User: An exposed phenylalanine sits on a strand of my target, the small nuclear ribonucleoprotein Sm D2 from Taphrinomycotina. How does my 79-residue minibinder meet the surface around it?

Target sequence: MADLVNKPKGELTEAELARLEEYEFSSGPLSVLQQAVKNHDQVLINCRNNKKLLARVKAFDRHSNMVLENVKEMWTERRKTSSGKKGKPINRDRFISKMFLRGDGVVLVVRIPS

Starting binder: SELERRLERRYQAELVRLADQVFGDDEDVSPETERRFWAKYGVLSRAYEEAERLAEAGDPDAEAAEARMEEVFRELMAQ

Predicted structure:
Amino acid sequence: MADLVNKPKGELTEAELARLEEYEFSSGPLSVLQQAVKNHDQVLINCRNNKKLLARVKAFDRHSNMVLENVKEMWTERRKTSSGKKGKPINRDRFISKMFLRGDGVVLVVRIPS
Amino acid sequence: SELERRLERRYQAELVRLADQVFGDDEDVSPETERRFWAKYGVLSRAYEEAERLAEAGDPDAEAAEARMEEVFRELMAQ
């Protein structure tokens, strides 16, 4: 089984994203965060700035403010071709050892079962 | 604005440093430690919100509020 944390840049398929989305529809964000902290699970967070975060949650509050650790921040870039049409998407990521995420930047939270 | 961006960057950095101090490297966080962090967050976030409000309004007191936020941060870190 491929671990989402260990996948190289650009390896989250549309099918894998659809499965993670289905998990989102089965629970509310606070319930998801509670379980993730309890079980030391990773979460996948869709942010308003069109970035996704794969991380472990150290702490959270009722407003979804979060202290995150071992964060893989992921996003997709497209550049236009010489004809002006959008080119192939390029998946980018970076590692952030610790960060604070404001709850007002959170769109969706999905727990990644271990 | 440039001031608003500076405030947000400072606030982010300060929150991370505060979390580092309070949680350290412990994998499991006690409820007491968690409550202590969120209490400190509450104090710092109020100072940030005041500075941000003034900066958004173009108020000349925004820089003084930024200085107050920095002082609050130092006090929280000294605890």

Expert: The structures and outcomes discussed here are computed predictions, plausible but untested by experiment. That phenylalanine is the target's Phe100, and it meets Leu15 from the binder's first helix and Phe37, Trp38 and Tyr41 from the second. Nearby, binder Phe23 lies against target Lys58, Ala59 and Val67, and binder Asp20 pairs with target Lys98. The loop between the helices reaches target His40 and Lys58.

User: What happens in the first trial, Glu8 to Leu in the binder's first helix?

Expert: The modelled interaction gets much weaker. Glu8 has no stable contact with the target, yet with leucine the binder cannot be placed reliably. The contacts do not explain this loss.

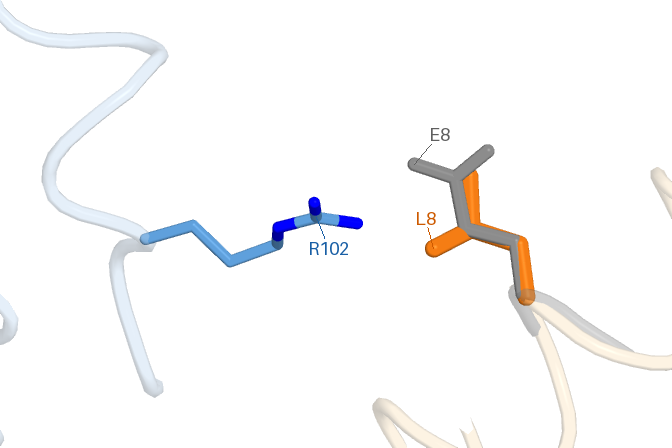
Glu8 to Leu is overlaid on the earlier pose, with the old side chain in gray, the new one in orange and target Arg102 in blue. Each close-up shows one of several predicted models, with close polar atoms joined by dashes; the discussion ignores those that don't recur across predictions.

User: And Glu8 to Arg?

Expert: Again the modelled interaction is far weaker, and the binder's position is uncertain. Both replacements remove a negative charge near target Arg102, so a loose electrostatic attraction may matter, though that is an inference. Glu8 stays.

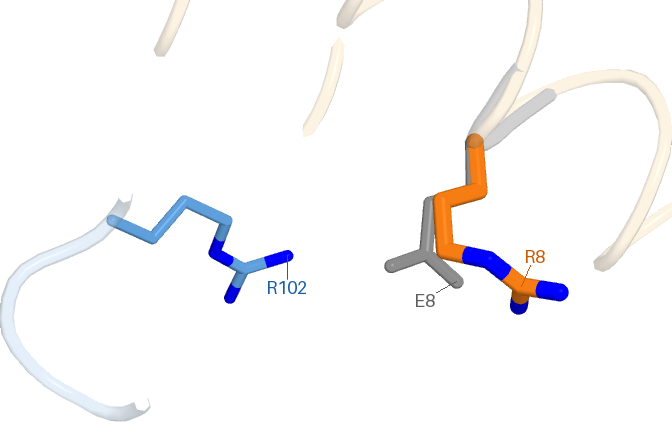
Glu8 to Arg is overlaid on the earlier pose, beside target Arg102.

User: What about Tyr41 to Met, in the second helix?

Expert: It weakens the modelled interaction greatly. Tyr41 hydrogen-bonds to target Asn65 and rests against Phe100, whereas the variant has no dependable docking position. Methionine offers neither the hydroxyl nor the flat ring, and either loss could contribute.

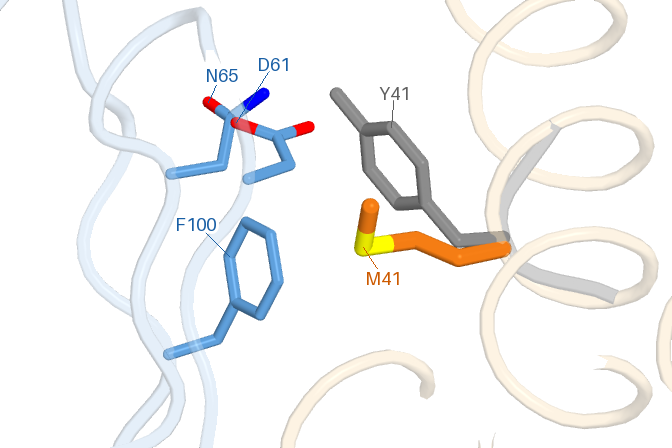
Tyr41 to Met is overlaid on the earlier pose, with target Asp61, Asn65 and Phe100.

User: How does Phe37 to Leu fare, one turn earlier?

Expert: The modelled interaction becomes much weaker. Phe37 spans target Val67 and Phe100, and with leucine no clear arrangement emerges. Leucine is hydrophobic too, but it probably cannot fill the same space as the ring.

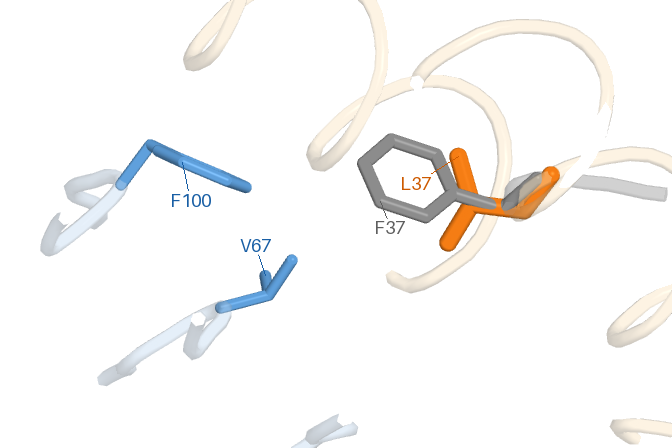
Phe37 to Leu is overlaid on the earlier pose, with target Val67 and Phe100.

User: What does Gly24 to Trp do in the binder's loop?

Expert: It leaves the modelled interaction far weaker. The backbone of Gly24 hydrogen-bonds to target Lys98, while the variant's placement is unreliable. Glycine allows backbone angles that other residues resist, so tryptophan may distort the turn out of the first helix.

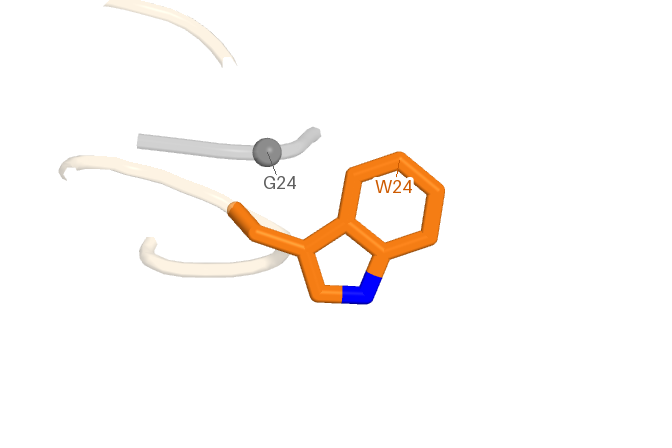
Gly24 to Trp is shown with no target residue close enough to draw.

User: And Tyr48 to His, in the second helix?

Expert: The modelled interaction is essentially unchanged. Tyr48 only grazes target Arg102, and histidine makes no lasting contact. Elsewhere, binder Glu8 gains a salt bridge to Arg102 and binder Val16 meets target Lys98, but binder Tyr41 loses its hydrogen bond to Asn65. These shifts may cancel out, and the starting sequence remains the best design so far.

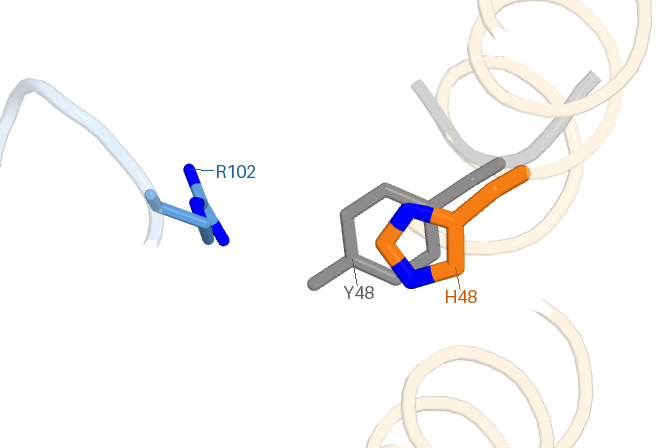
Tyr48 to His is shown beside target Arg102.

User: What comes of Glu34 to Tyr, earlier in that helix?

Expert: The modelled interaction gets weaker. Both side chains lie against target Ala59, but the variant loses the backbone hydrogen bond from binder Gly24 to target Lys98. The bulky ring might nudge the binder without adding a useful contact.

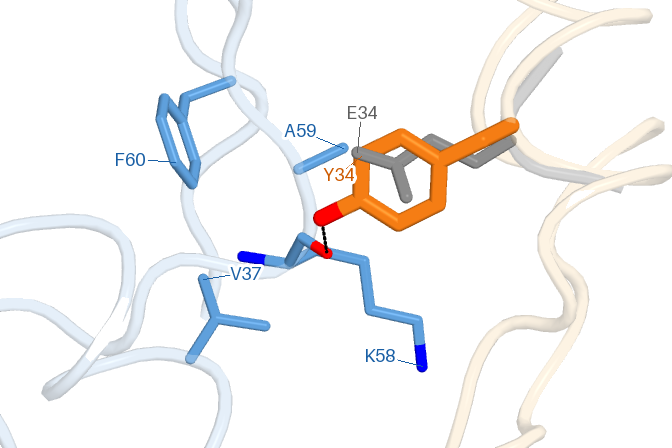
Glu34 to Tyr is shown with target Val37, Lys58, Ala59 and Phe60.

User: How about binder Phe37 to Met?

Expert: This trial gives a much weaker modelled interaction. The ring's contacts with target Val67 and Phe100 give way to an uncertain placement. As with leucine, hydrophobic character alone seems insufficient here.

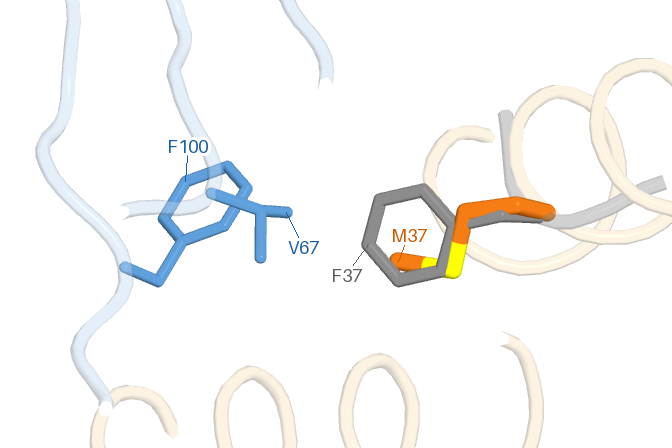
Phe37 to Met is overlaid on the earlier pose, with target Val67 and Phe100.

User: And Leu15 to Glu, in the first helix?

Expert: The modelled interaction weakens. Leu15 sits against target Phe100, and the glutamate variant has no well-defined position. A likely reason is the cost of stripping water from a charged group beside a nonpolar ring.

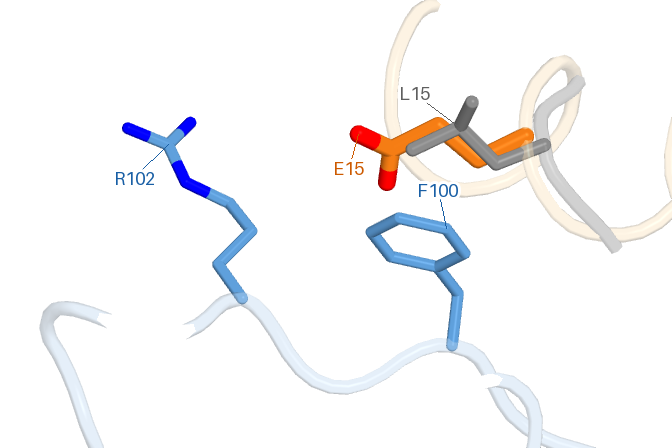
Leu15 to Glu is shown with target Phe100 and Arg102.

User: What does binder Glu34 to Gln do?

Expert: The modelled interaction gets much stronger. Glutamine touches target Ala59, as glutamate does. Binder Val16 gains contact with target Lys98, while the hydrogen bonds from binder Gly24 to Lys98 and binder Tyr41 to Asn65 disappear. That exchange hardly explains the gain. Perhaps a neutral side chain of similar size is easier to settle beside Ala59, whereas tyrosine, also neutral, is too large. Gln34 is carried forward in the best design so far.

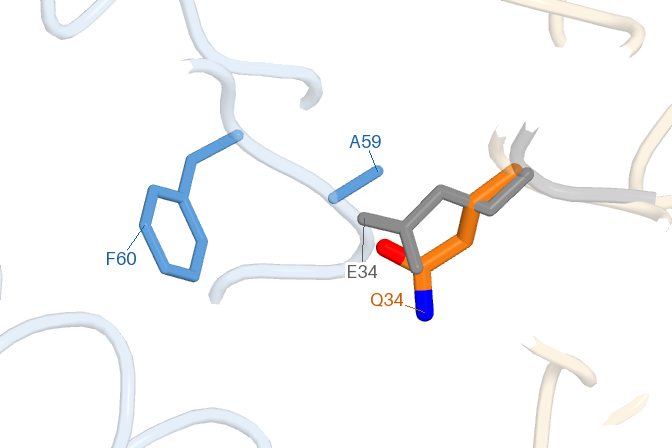
Glu34 to Gln is shown with target Ala59 and Phe60.

User: On that design, what about Phe23 to Lys, at the end of the first helix?

Expert: A far weaker modelled interaction results. Phe23 covers target Lys58, Ala59 and Val67, and the lysine variant cannot be docked with confidence. It probably loses that nonpolar cover while bringing a positive charge close to Lys58.

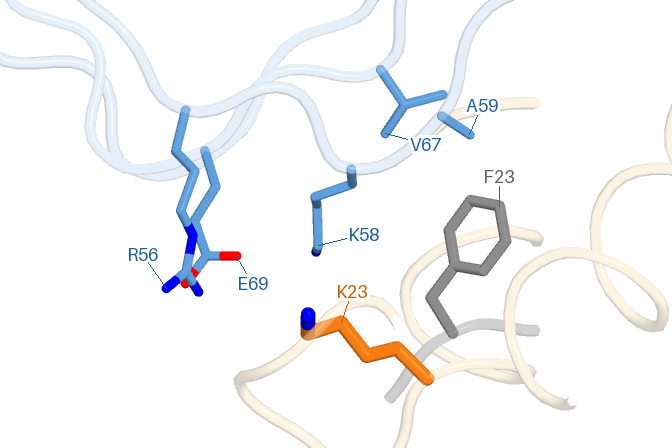
Phe23 to Lys is shown with target Arg56, Lys58, Ala59, Val67 and Glu69.

User: And Asp20 to Gln, in the same helix?

Expert: The modelled interaction weakens sharply. Glutamine still lies against target Lys98 but cannot form aspartate's salt bridge. Binder Val16 also loses touch with that lysine, although binder Gly24 regains its backbone hydrogen bond to it. The charge pairing appears to be what counts.

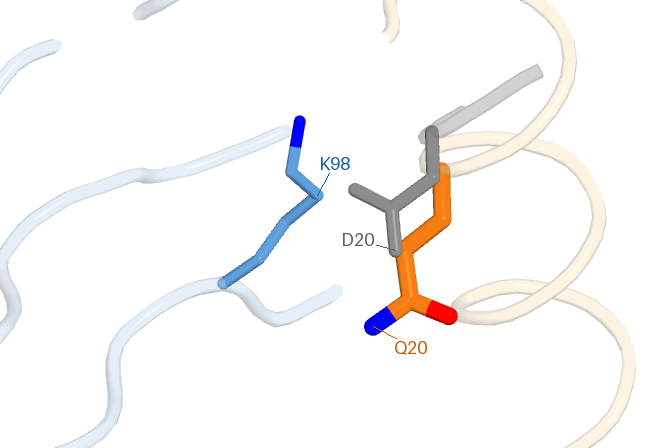
Asp20 to Gln is shown beside target Lys98.

User: What happens with binder Phe37 to Trp?

Expert: It makes the modelled interaction much weaker. Phenylalanine's fit against target Val67 and Phe100 is replaced by no trustworthy arrangement. Since leucine, methionine and this larger ring all fare badly, the space seems to need phenylalanine's particular size and shape.

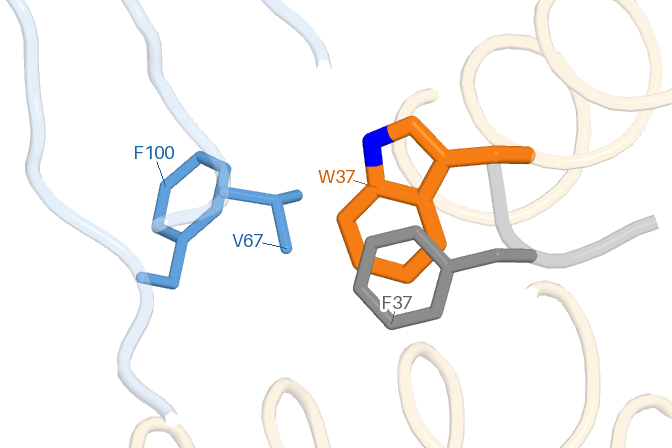
Phe37 to Trp is shown with target Val67 and Phe100.

User: How does binder Leu15 to Asp turn out?

Expert: The modelled interaction is far weaker. Without leucine against target Phe100, the binder's placement becomes doubtful. This echoes glutamate and suggests that a carboxylate is unwelcome beside the ring.

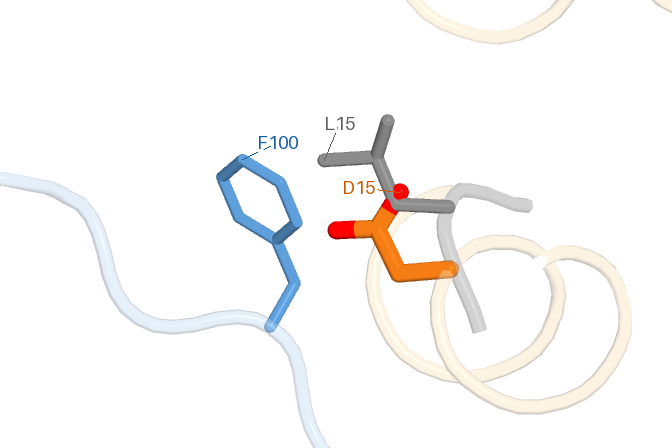
Leu15 to Asp is overlaid on the earlier pose, beside target Phe100.

User: And Arg35 to Glu, in the second helix?

Expert: Here the modelled interaction gets much weaker. Neither side chain keeps a regular contact with the target, so the contacts offer no explanation. Reversing the charge might affect the helix or longer-range electrostatics.

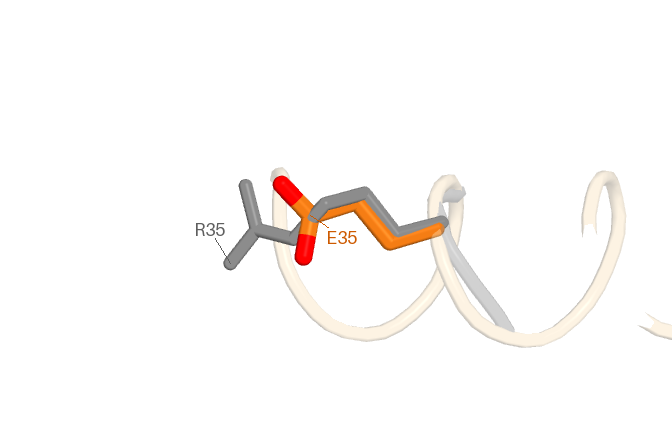
Arg35 to Glu is shown with no target residue near enough to draw.

User: What about binder Leu15 to Ile?

Expert: The modelled interaction stays about level. Isoleucine keeps the contact with target Phe100, consistent with a preference for nonpolar side chains here. Its different branching may shift the neighbours: binder Gln12 loses its hydrogen bond to the Phe100 backbone, binder Phe37 parts from Phe100, and binder Phe23 from target Val67. Leu15 is retained.

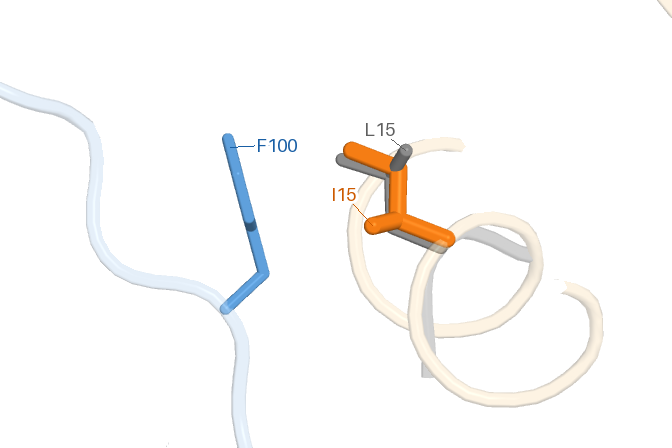
Leu15 to Ile is shown beside target Phe100.

User: What does Val29 to Tyr do in the loop?

Expert: It greatly weakens the modelled interaction. Val29 tucks against target Lys58, while the tyrosine variant finds no convincing position. The ring may be too big for a spot that suits compact valine.

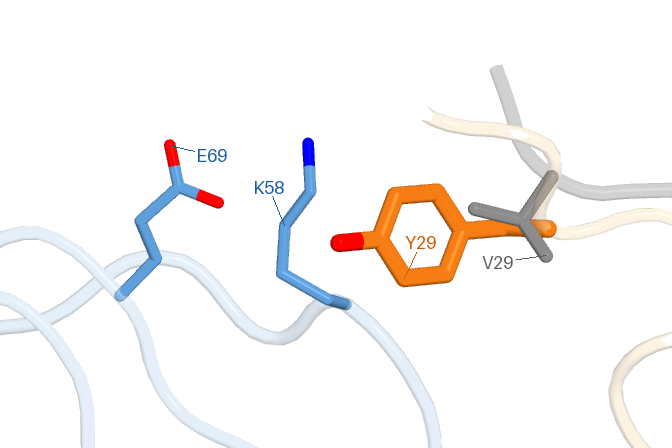
Val29 to Tyr is shown with target Lys58 and Glu69.

User: And binder Gln34 to Asn?

Expert: The modelled interaction gets stronger. The shorter amide only brushes target Ala59, where glutamine rests against it, and binder Tyr41 recovers its hydrogen bond to target Asn65. Less bulk may let the second helix settle better, which also fits the result with tyrosine at this position. Asn34 is kept.

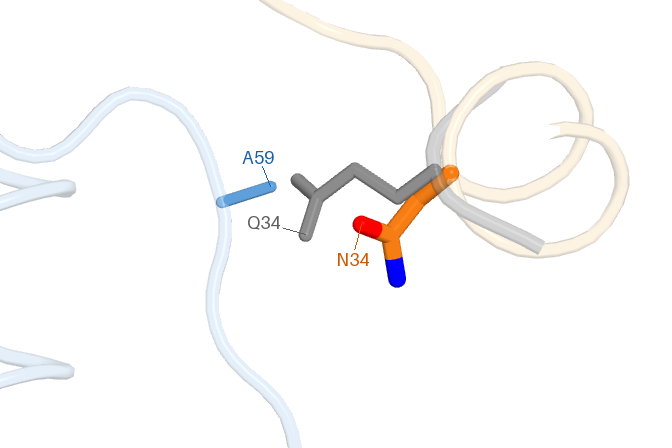
Gln34 to Asn is shown beside target Ala59.

User: Which design is best overall?

Expert: It is the starting binder with a single replacement, Glu34 to Asn. Its modelled interaction is much stronger than at the start, and its interface is predicted with confidence.

Final binder: SELERRLERRYQAELVRLADQVFGDDEDVSPETNRRFWAKYGVLSRAYEEAERLAEAGDPDAEAAEARMEEVFRELMAQ

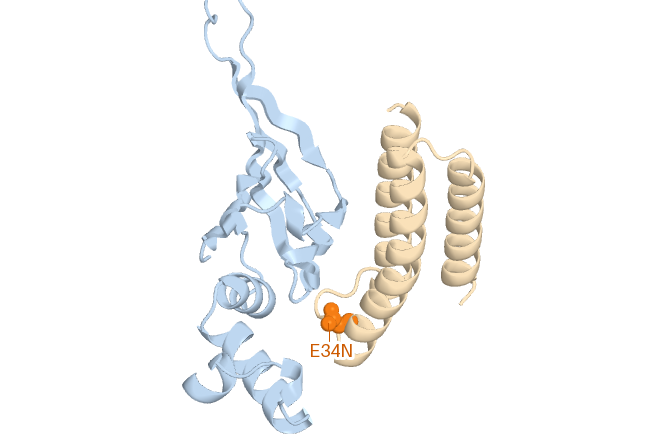
The whole final complex is shown with the target in pale blue, the binder in pale orange and the Glu34 to Asn replacement as orange spheres.

User: So what does this target want from a binder?

Expert: The predictions favor a closely fitted nonpolar surface over target Phe100, Val67 and Ala59. On the binder, that means phenylalanine at 23 and 37, leucine or isoleucine at 15, and tyrosine at 41, which can also hydrogen-bond to target Asn65. Binder Trp38 lies across a broad stretch of the site, and Gln12, Val16, Ala19, Asp26 and Asp28 add contacts, though no trial tests these.

Around that core, they favor binder Asp20 to pair with target Lys98, glycine at 24, compact valine at 29, and a small neutral amide at 34. They argue against acids at 15, lysine at 23, and bulky rings at 24, 29 or 34. Binder Glu8 and Arg35 are also best kept, since replacing them weakens the modelled interaction even though neither holds a steady contact with the target.